Client: The target is a resolvase/invertase-type recombinase catalytic domain-containing protein from Erysipelotrichales. The site is largely hydrocarbon, with polar groups at its rim. How can a minibinder cover it without stranding groups that need water?

Target sequence: MKQQRAWIHCRVLAESSRNLLNYQEEVLSNLADDNNLKIVGVTKSISSGKNFNSFDMQKLITHIKRHDIDIILVTSRKRISIYDDLYEEFEMLCKMHDVLIISLKDIEDIISNIFSNC

Starting binder: MEEEEELEELMEEGERRFKPQFKLLKKYIRELFPNEEQLRQFRAIIYNFFFKRMRRELRRRRRRQ

Computed backbone of the complex, before any changes:
Amino acid sequence: MKQQRAWIHCRVLAESSRNLLNYQEEVLSNLADDNNLKIVGVTKSISSGKNFNSFDMQKLITHIKRHDIDIILVTSRKRISIYDDLYEEFEMLCKMHDVLIISLKDIEDIISNIFSNC
Amino acid sequence: MEEEEELEELMEEGERRFKPQFKLLKKYIRELFPNEEQLRQFRAIIYNFFFKRMRRELRRRRRRQ
Repeated sequence: MKQQRAWIHCRVLAESSRNLLNYQEEVLSNLADDNNLKIVGVTKSISSGKNFNSFDMQKLITHIKRHDIDIILVTSRKRISIYDDLYEEFEMLCKMHDVLIISLKDIEDIISNIFSNC
Repeated sequence: MEEEEELEELMEEGERRFKPQFKLLKKYIRELFPNEEQLRQFRAIIYNFFFKRMRRELRRRRRRQ
């Protein structure tokens, strides 16, 4: 059985939140371990989330296009972009290259909603 | 192994006690998956979260009784 290759992407807005990058990496590493994913890369960025021009985002995009990644792990969609339309562009790029985006917050929201509405 | 049998029993109990939740989860999963391998991987990940929550709910109910 082929082990899926996961890329961890972390982002915070300001230097004062740098410790949050370590937290994001830790929780996403645990997610990867719990699901037998091979961590093949990590990007940690202090940037605005308003575009994809950062070095770390460009590095991630390069690896997506090279088909080096099966799954991208983020704690929330806003780690990729604070703008919904820009996030959707990124999601479409990932779909074109058979990359799945897993947002921990999205999964937690789905599970919480399921148990709240039933 | 014993772990597989325990998972099967948990799934049966979960399906019996959390049937509406399982139905809703399957509906959410059905909507968008780009290929068969990604479907299996996504399903495995989200089911893992679901079963963790279900185990907590079952333990909570047993302690109250």

Consultant: The binder starts with two helices against the target. The first lies along target Ile110, Ile114, Phe115 and Cys118, while the second runs from target Leu100 to Phe115. All structures and binding outcomes here are in silico predictions, not measurements.

Client: With that as the template, how does Leu25Ile+Phe50Glu fare?

Consultant: It is a much poorer predicted binder, with no reliable pose. In the template, Leu25 meets target Ile114, and Phe50 covers target Ile111 and Phe115. Burying a carboxylate there is probably costly, though this candidate cannot separate the mutations.

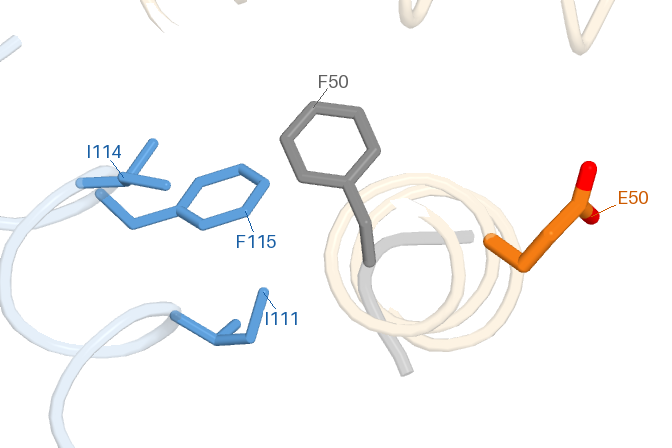
Phe50Glu overlaid on the template pose near target Ile111, Ile114 and Phe115, with the old side chain gray, the new orange and target residues blue. Throughout, dashed lines are the polar contacts of just the one model drawn; the description keeps to bonds found in a majority of the models.

Client: What about Glu37Lys+Ile46Asp?

Consultant: The calculation strongly disfavors it and gives no dependable pose. Binder Glu37 has no stable contact, but Ile46 rests on target Ile110, so aspartate against hydrocarbon is the likelier problem.

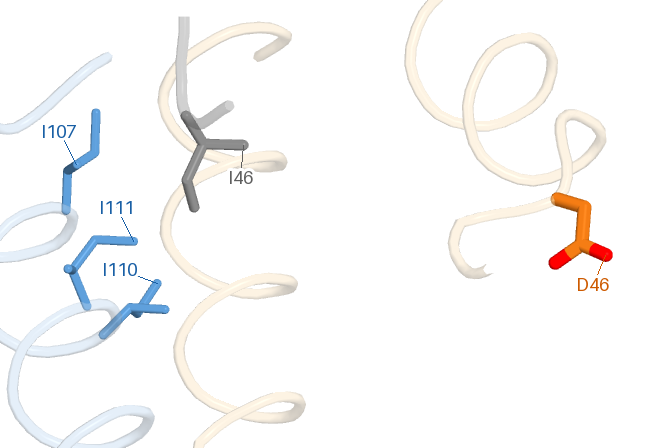
Ile46Asp overlaid on the template pose near target Ile107, Ile110 and Ile111.

Client: And Gln21Phe?

Consultant: It is predicted to be deleterious, and its placement is uncertain. Gln21 fits against target Ile114, Phe115 and Cys118. Those neighbors are nonpolar, but a rigid ring may not fit where flexible glutamine does.

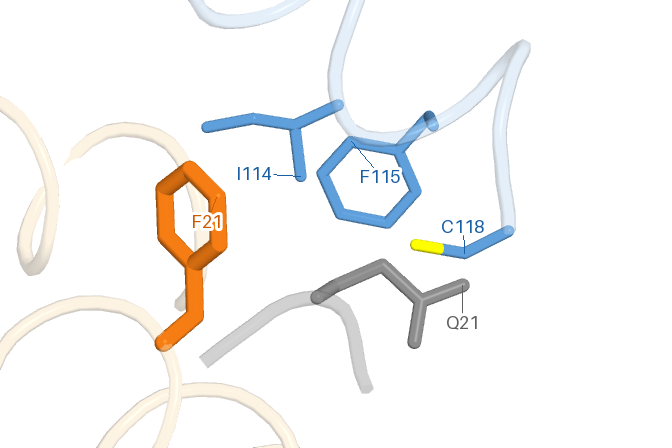
Gln21Phe overlaid on the template pose near target Ile114, Phe115 and Cys118.

Client: What does Phe42Val+Asn48His do?

Consultant: It is predicted to be neutral, so the template stays. Valine keeps Phe42's contact with target Leu100 but loses Ile102. His48 packs against target Asp34, which Asn48 only grazes. Binder Lys52 loses its salt bridge to that aspartate, and Phe50 leaves target Ile111. Gains and losses may cancel.

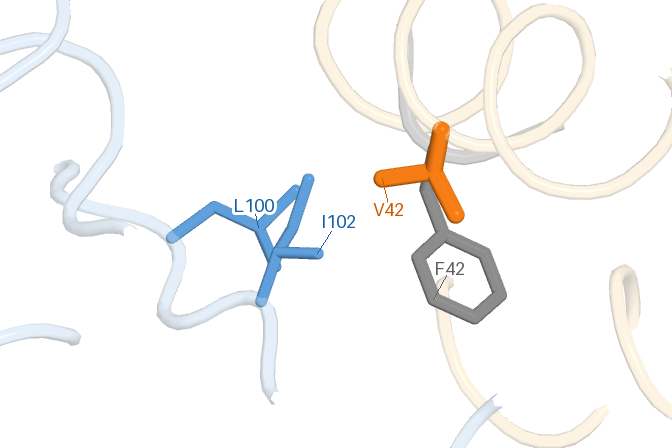
Phe42Val beside target Leu100 and Ile102.

Client: How about Pro20Phe+Glu57Asp?

Consultant: This is a poorer predicted binder, without a trustworthy pose. Pro20 touches target Cys118, and Glu57 touches target Phe115. Added bulk at the former or shorter reach at the latter could be responsible.

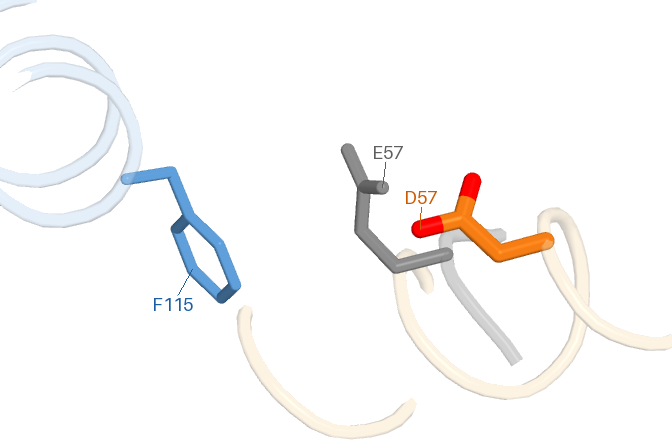
Glu57Asp overlaid on the template pose near target Phe115.

Client: Phe50Tyr adds just a hydroxyl. What happens?

Consultant: It is predicted to be strongly deleterious, with no convincing pose. Against target Ile111 and Phe115, that hydroxyl would plausibly be crowded or lack a hydrogen-bond partner.

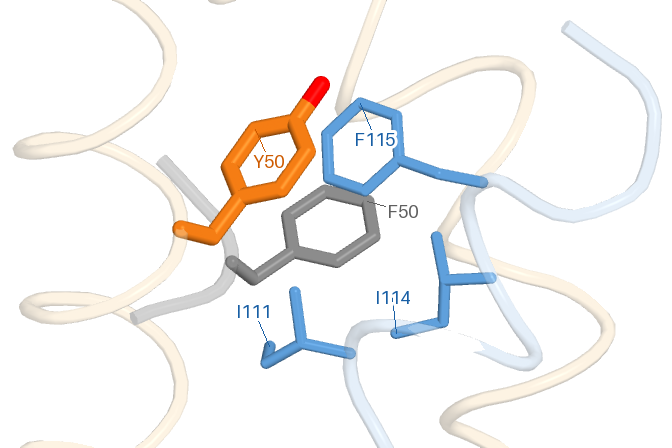
Phe50Tyr beside target Ile111, Ile114 and Phe115.

Client: And Phe49Asp?

Consultant: It is heavily disfavored by the calculation, and no clear pose emerges. Phe49 sits among target Leu31, Leu104 and Ile107. Aspartate presumably gives up that packing and pays to shed its water.

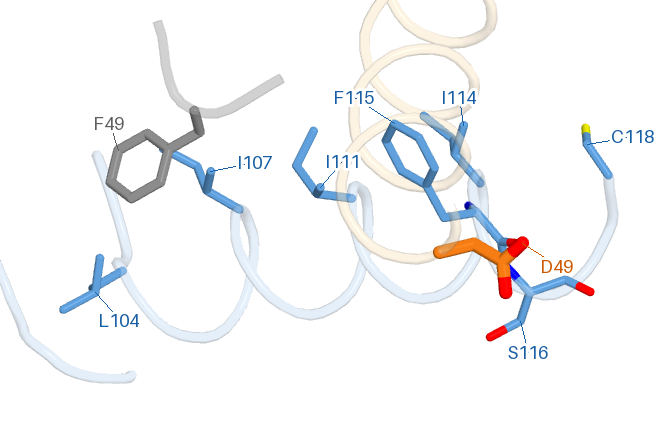
Phe49Asp overlaid on the template pose, with target residues including Leu104, Ile107 and Ile111.

Client: Where does Tyr28Trp+Ile45Ala land?

Consultant: It is a far poorer predicted binder, with uncertain placement. Tyr28 lies on target Ile110 and Ile114, and Ile45 on target Asn35 and Ile102. Tryptophan could crowd one patch, or alanine leave a gap at the other.

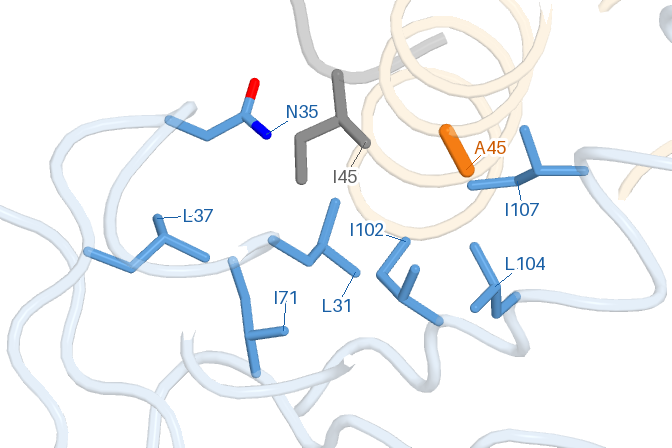
Ile45Ala overlaid on the template pose, with target residues including Leu31, Asn35 and Ile102.

Client: What of Phe49Leu+Lys52Tyr?

Consultant: The calculation strongly disfavors the pair and yields no reliable pose. Leucine offers target Leu31, Leu104 and Ile107 less surface than the ring, and tyrosine cannot form Lys52's salt bridge to target Asp34. Either could matter.

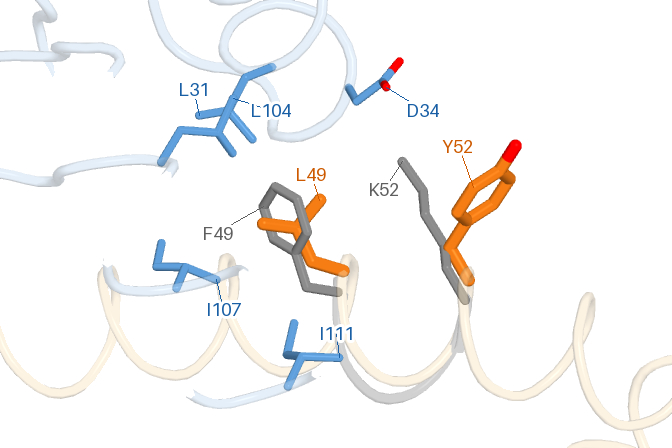
Phe49Leu+Lys52Tyr near target Leu31, Asp34, Leu104 and Ile107.

Client: And Phe50Pro?

Consultant: It is predicted to be severely deleterious, again without a dependable pose. Proline removes the ring from target Ile111 and Phe115 and, lacking a backbone NH, may disrupt the binder's second helix.

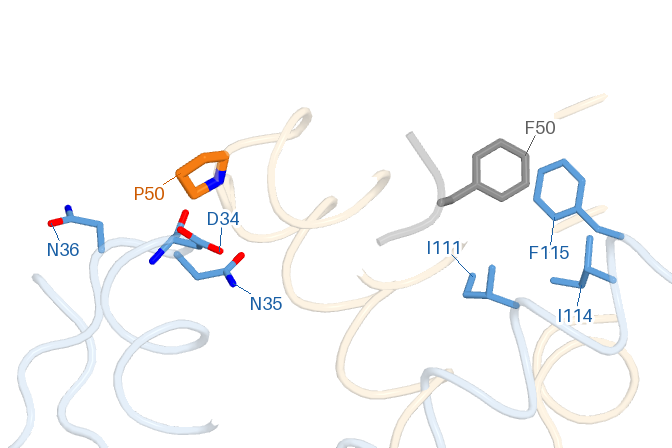
Phe50Pro overlaid on the template pose, with target residues including Ile111, Ile114 and Phe115.

Client: What does Leu25Ile do alone?

Consultant: It makes a poorer predicted binder, with an uncertain pose. Branching nearer the backbone may spoil the fit against target Ile114. The penalty is smaller than for Leu25Ile+Phe50Glu, suggesting that the glutamate adds its own cost.

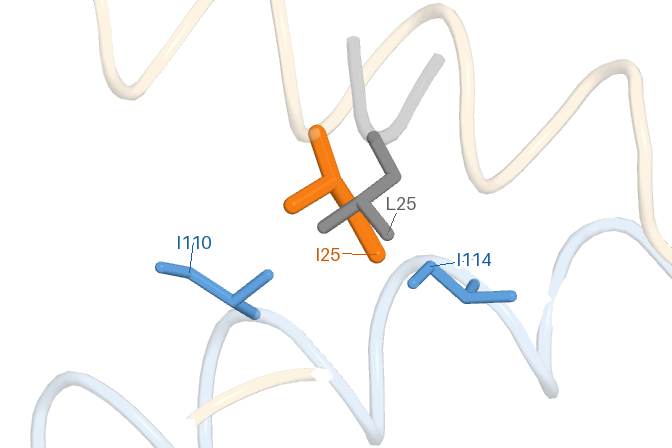
Leu25Ile beside target Ile110 and Ile114.

Client: How does Asn48Val fare?

Consultant: It is predicted to be beneficial and joins the template. Asn48 skims target Asp34 and Asn35, and valine only brushes Asn35, so direct contacts explain little. Elsewhere, binder Arg40 gains target Met1, and Ile46 gains target Ile111. Phe42 leaves target Leu100 and the Lys52 salt bridge goes, so that bridge appears dispensable.

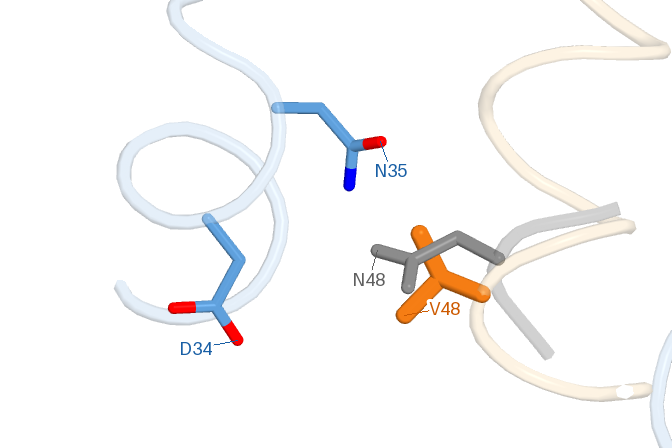
Asn48Val beside target Asp34 and Asn35.

Client: On that template, what about Phe49Met+Phe50Tyr?

Consultant: This is a much poorer predicted binder, lacking a credible pose. Methionine replaces the ring among target Leu31, Leu104 and Ile107, but Phe50Tyr alone carries a large penalty, so methionine's share is unknown.

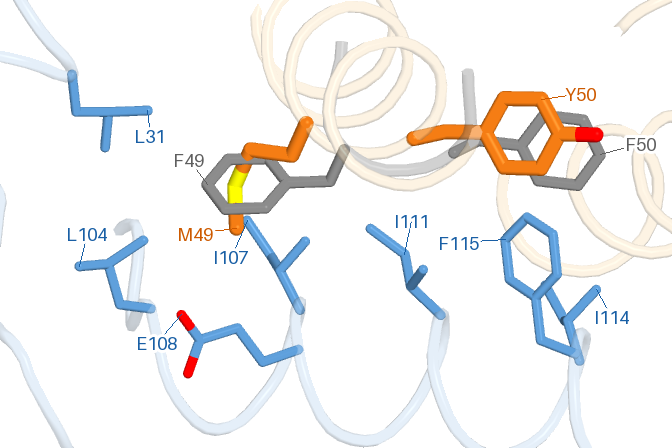
Phe49Met+Phe50Tyr near target Leu31, Leu104, Ile107, Ile111 and Phe115.

Client: And Glu15Met+Gln41Ile?

Consultant: The calculation favors it, and both mutations carry forward. Binder position 15 has no stable contact either way. Gln41 meets target Gln4 and Ile71, whereas Ile41 meets Gln4 and Leu100. Hydrocarbon plausibly suits that leucine, though neither mutation is isolated.

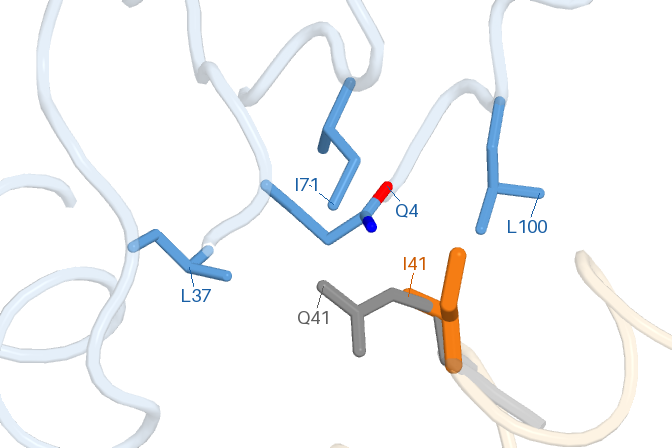
Gln41Ile among target Gln4, Leu37, Ile71 and Leu100.

Client: What happens with Ile46Thr+Phe49Ala?

Consultant: It is predicted to be deleterious. Ile46 packs against target Ile107, Ile110 and Ile111, and Phe49 against target Leu31, Leu104 and Ile107. Both smaller replacements merely graze Ile107 and Ile111. Binder Ile41 gains target Ile71 and Val48 settles against target Asn35, apparently too little to compensate.

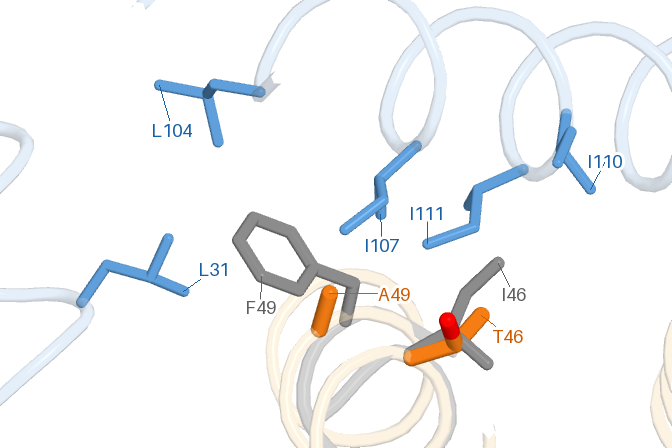
Ile46Thr+Phe49Ala near target Leu31, Leu104, Ile107, Ile110 and Ile111.

Client: How about Gly14Tyr+Ile29Leu?

Consultant: It is strongly disfavored by the calculation. Neither original residue holds a contact, nor does Leu29, but Tyr14 reaches target Phe115. Binder Phe18 and Phe22 take over target Ile114 from Leu24 and Leu25, and Phe18 replaces Gln21 on target Cys118. The new ring may dislodge the first helix from a better fit.

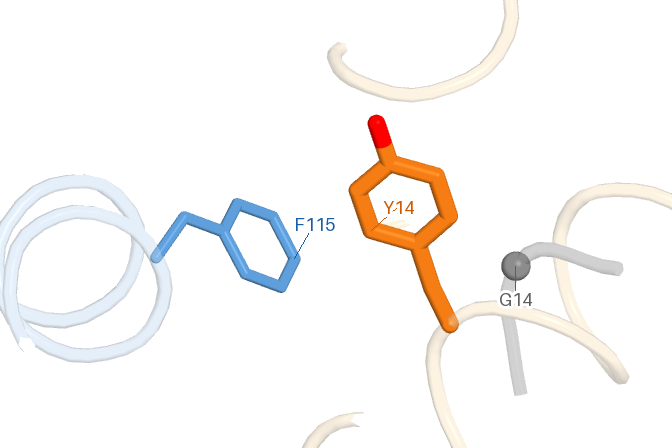
Gly14Tyr near target Phe115, with the template overlaid on the candidate's pose.

Client: And Gln38Tyr+Ile41His?

Consultant: It is a far poorer predicted binder, with no settled pose. Both original residues touch target Leu100, and Ile41 also meets target Gln4. Tyrosine's bulk or histidine's polarity may fit badly there.

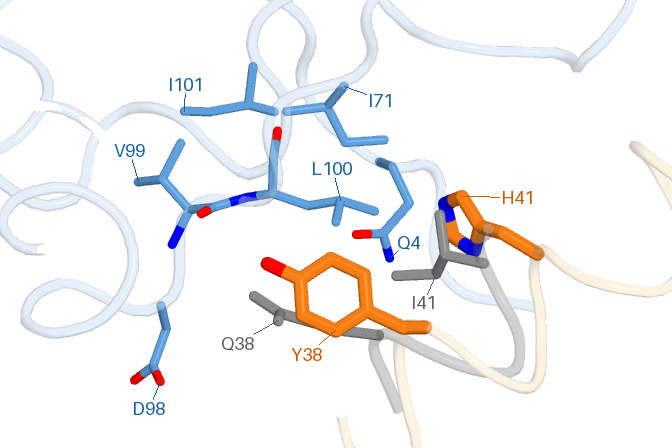
Gln38Tyr+Ile41His overlaid on the template pose, with target residues including Gln4, Ile71 and Leu100.

Client: What does Leu25Phe+Glu37Asp give?

Consultant: It is predicted to be deleterious, and the pose shifts. Phe25 meets target Ile110 in place of Ile111 and Ile114, while binder Gln21, Leu24 and Tyr28 lose contacts. Binder Asp37 packs more closely on target Gln4, and Gln38 hydrogen-bonds to target Asp70's backbone, but such gains seem not to offset the disturbed first helix.

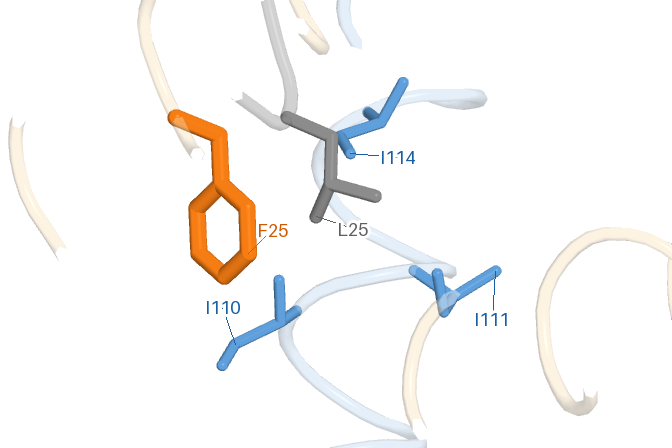
Leu25Phe beside target Ile110, Ile111 and Ile114.

Client: And Arg17Ala+Pro34Leu?

Consultant: This is a much better predicted binder and becomes the template. Binder position 17 has no stable contact before or after. In the binder's loop, Leu34 reaches target Leu100, where proline holds no contact. Binder Ile41 trades target Gln4 for Leu37 and Ile71, and Glu37 picks up Gln4, while Phe42 leaves target Ile102 and Phe49 leaves target Leu31. Wider hydrophobic coverage is a plausible cause, though Arg17Ala may contribute.

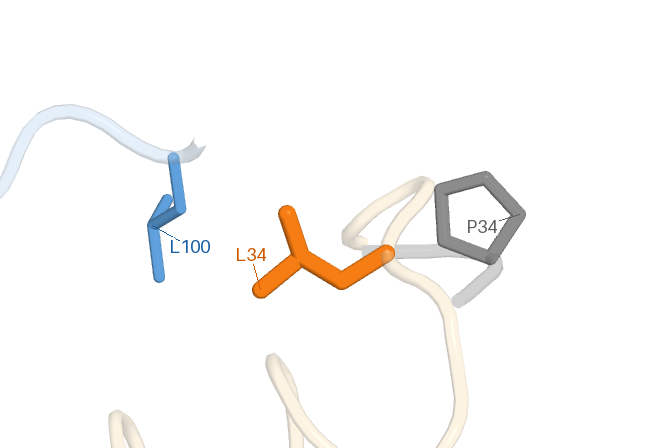
Pro34Leu near target Leu100, with the previous template overlaid on the candidate's pose.

Client: Which design comes out best overall?

Consultant: That candidate, which carries Glu15Met+Arg17Ala+Pro34Leu+Gln41Ile+Asn48Val. It is a far better predicted binder than the start, with a confidently modelled interface.

Final binder: MEEEEELEELMEEGMRAFKPQFKLLKKYIRELFLNEEQLRIFRAIIYVFFFKRMRRELRRRRRRQ

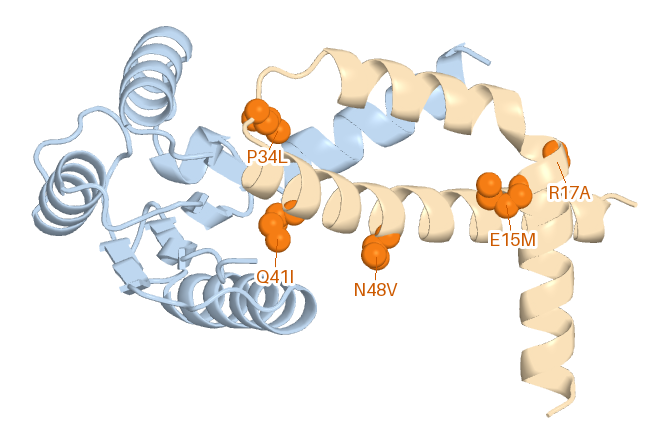
The final complex, with the target pale blue, the binder pale orange and side chains that differ from the start as orange spheres.

Client: So what does this target want?

Consultant: The predictions favor a closely fitted nonpolar core. Binder Phe50 covers target Ile111 and Phe115, Phe49 meets target Leu104 and Ile107, and Ile46 spans target Ile107, Ile110 and Ile111. On the first helix, they favor keeping Gln21 and Leu25 against target Ile114.

The favored design extends that surface with aliphatic side chains, binder Leu34 on target Leu100 and Ile41 on target Leu37 and Ile71, though each arrives with a partner mutation. Valine is favored over asparagine at binder position 48. Polar groups serve at the rim, where binder Gln38 hydrogen-bonds to target Asp98's backbone and Arg53 to target Ser112.

The calculation argues against charge or smaller side chains in the core, a hydroxyl or proline at binder position 50, and new rings crowding the first helix. Hydrophobicity appears to help only where the shape fits.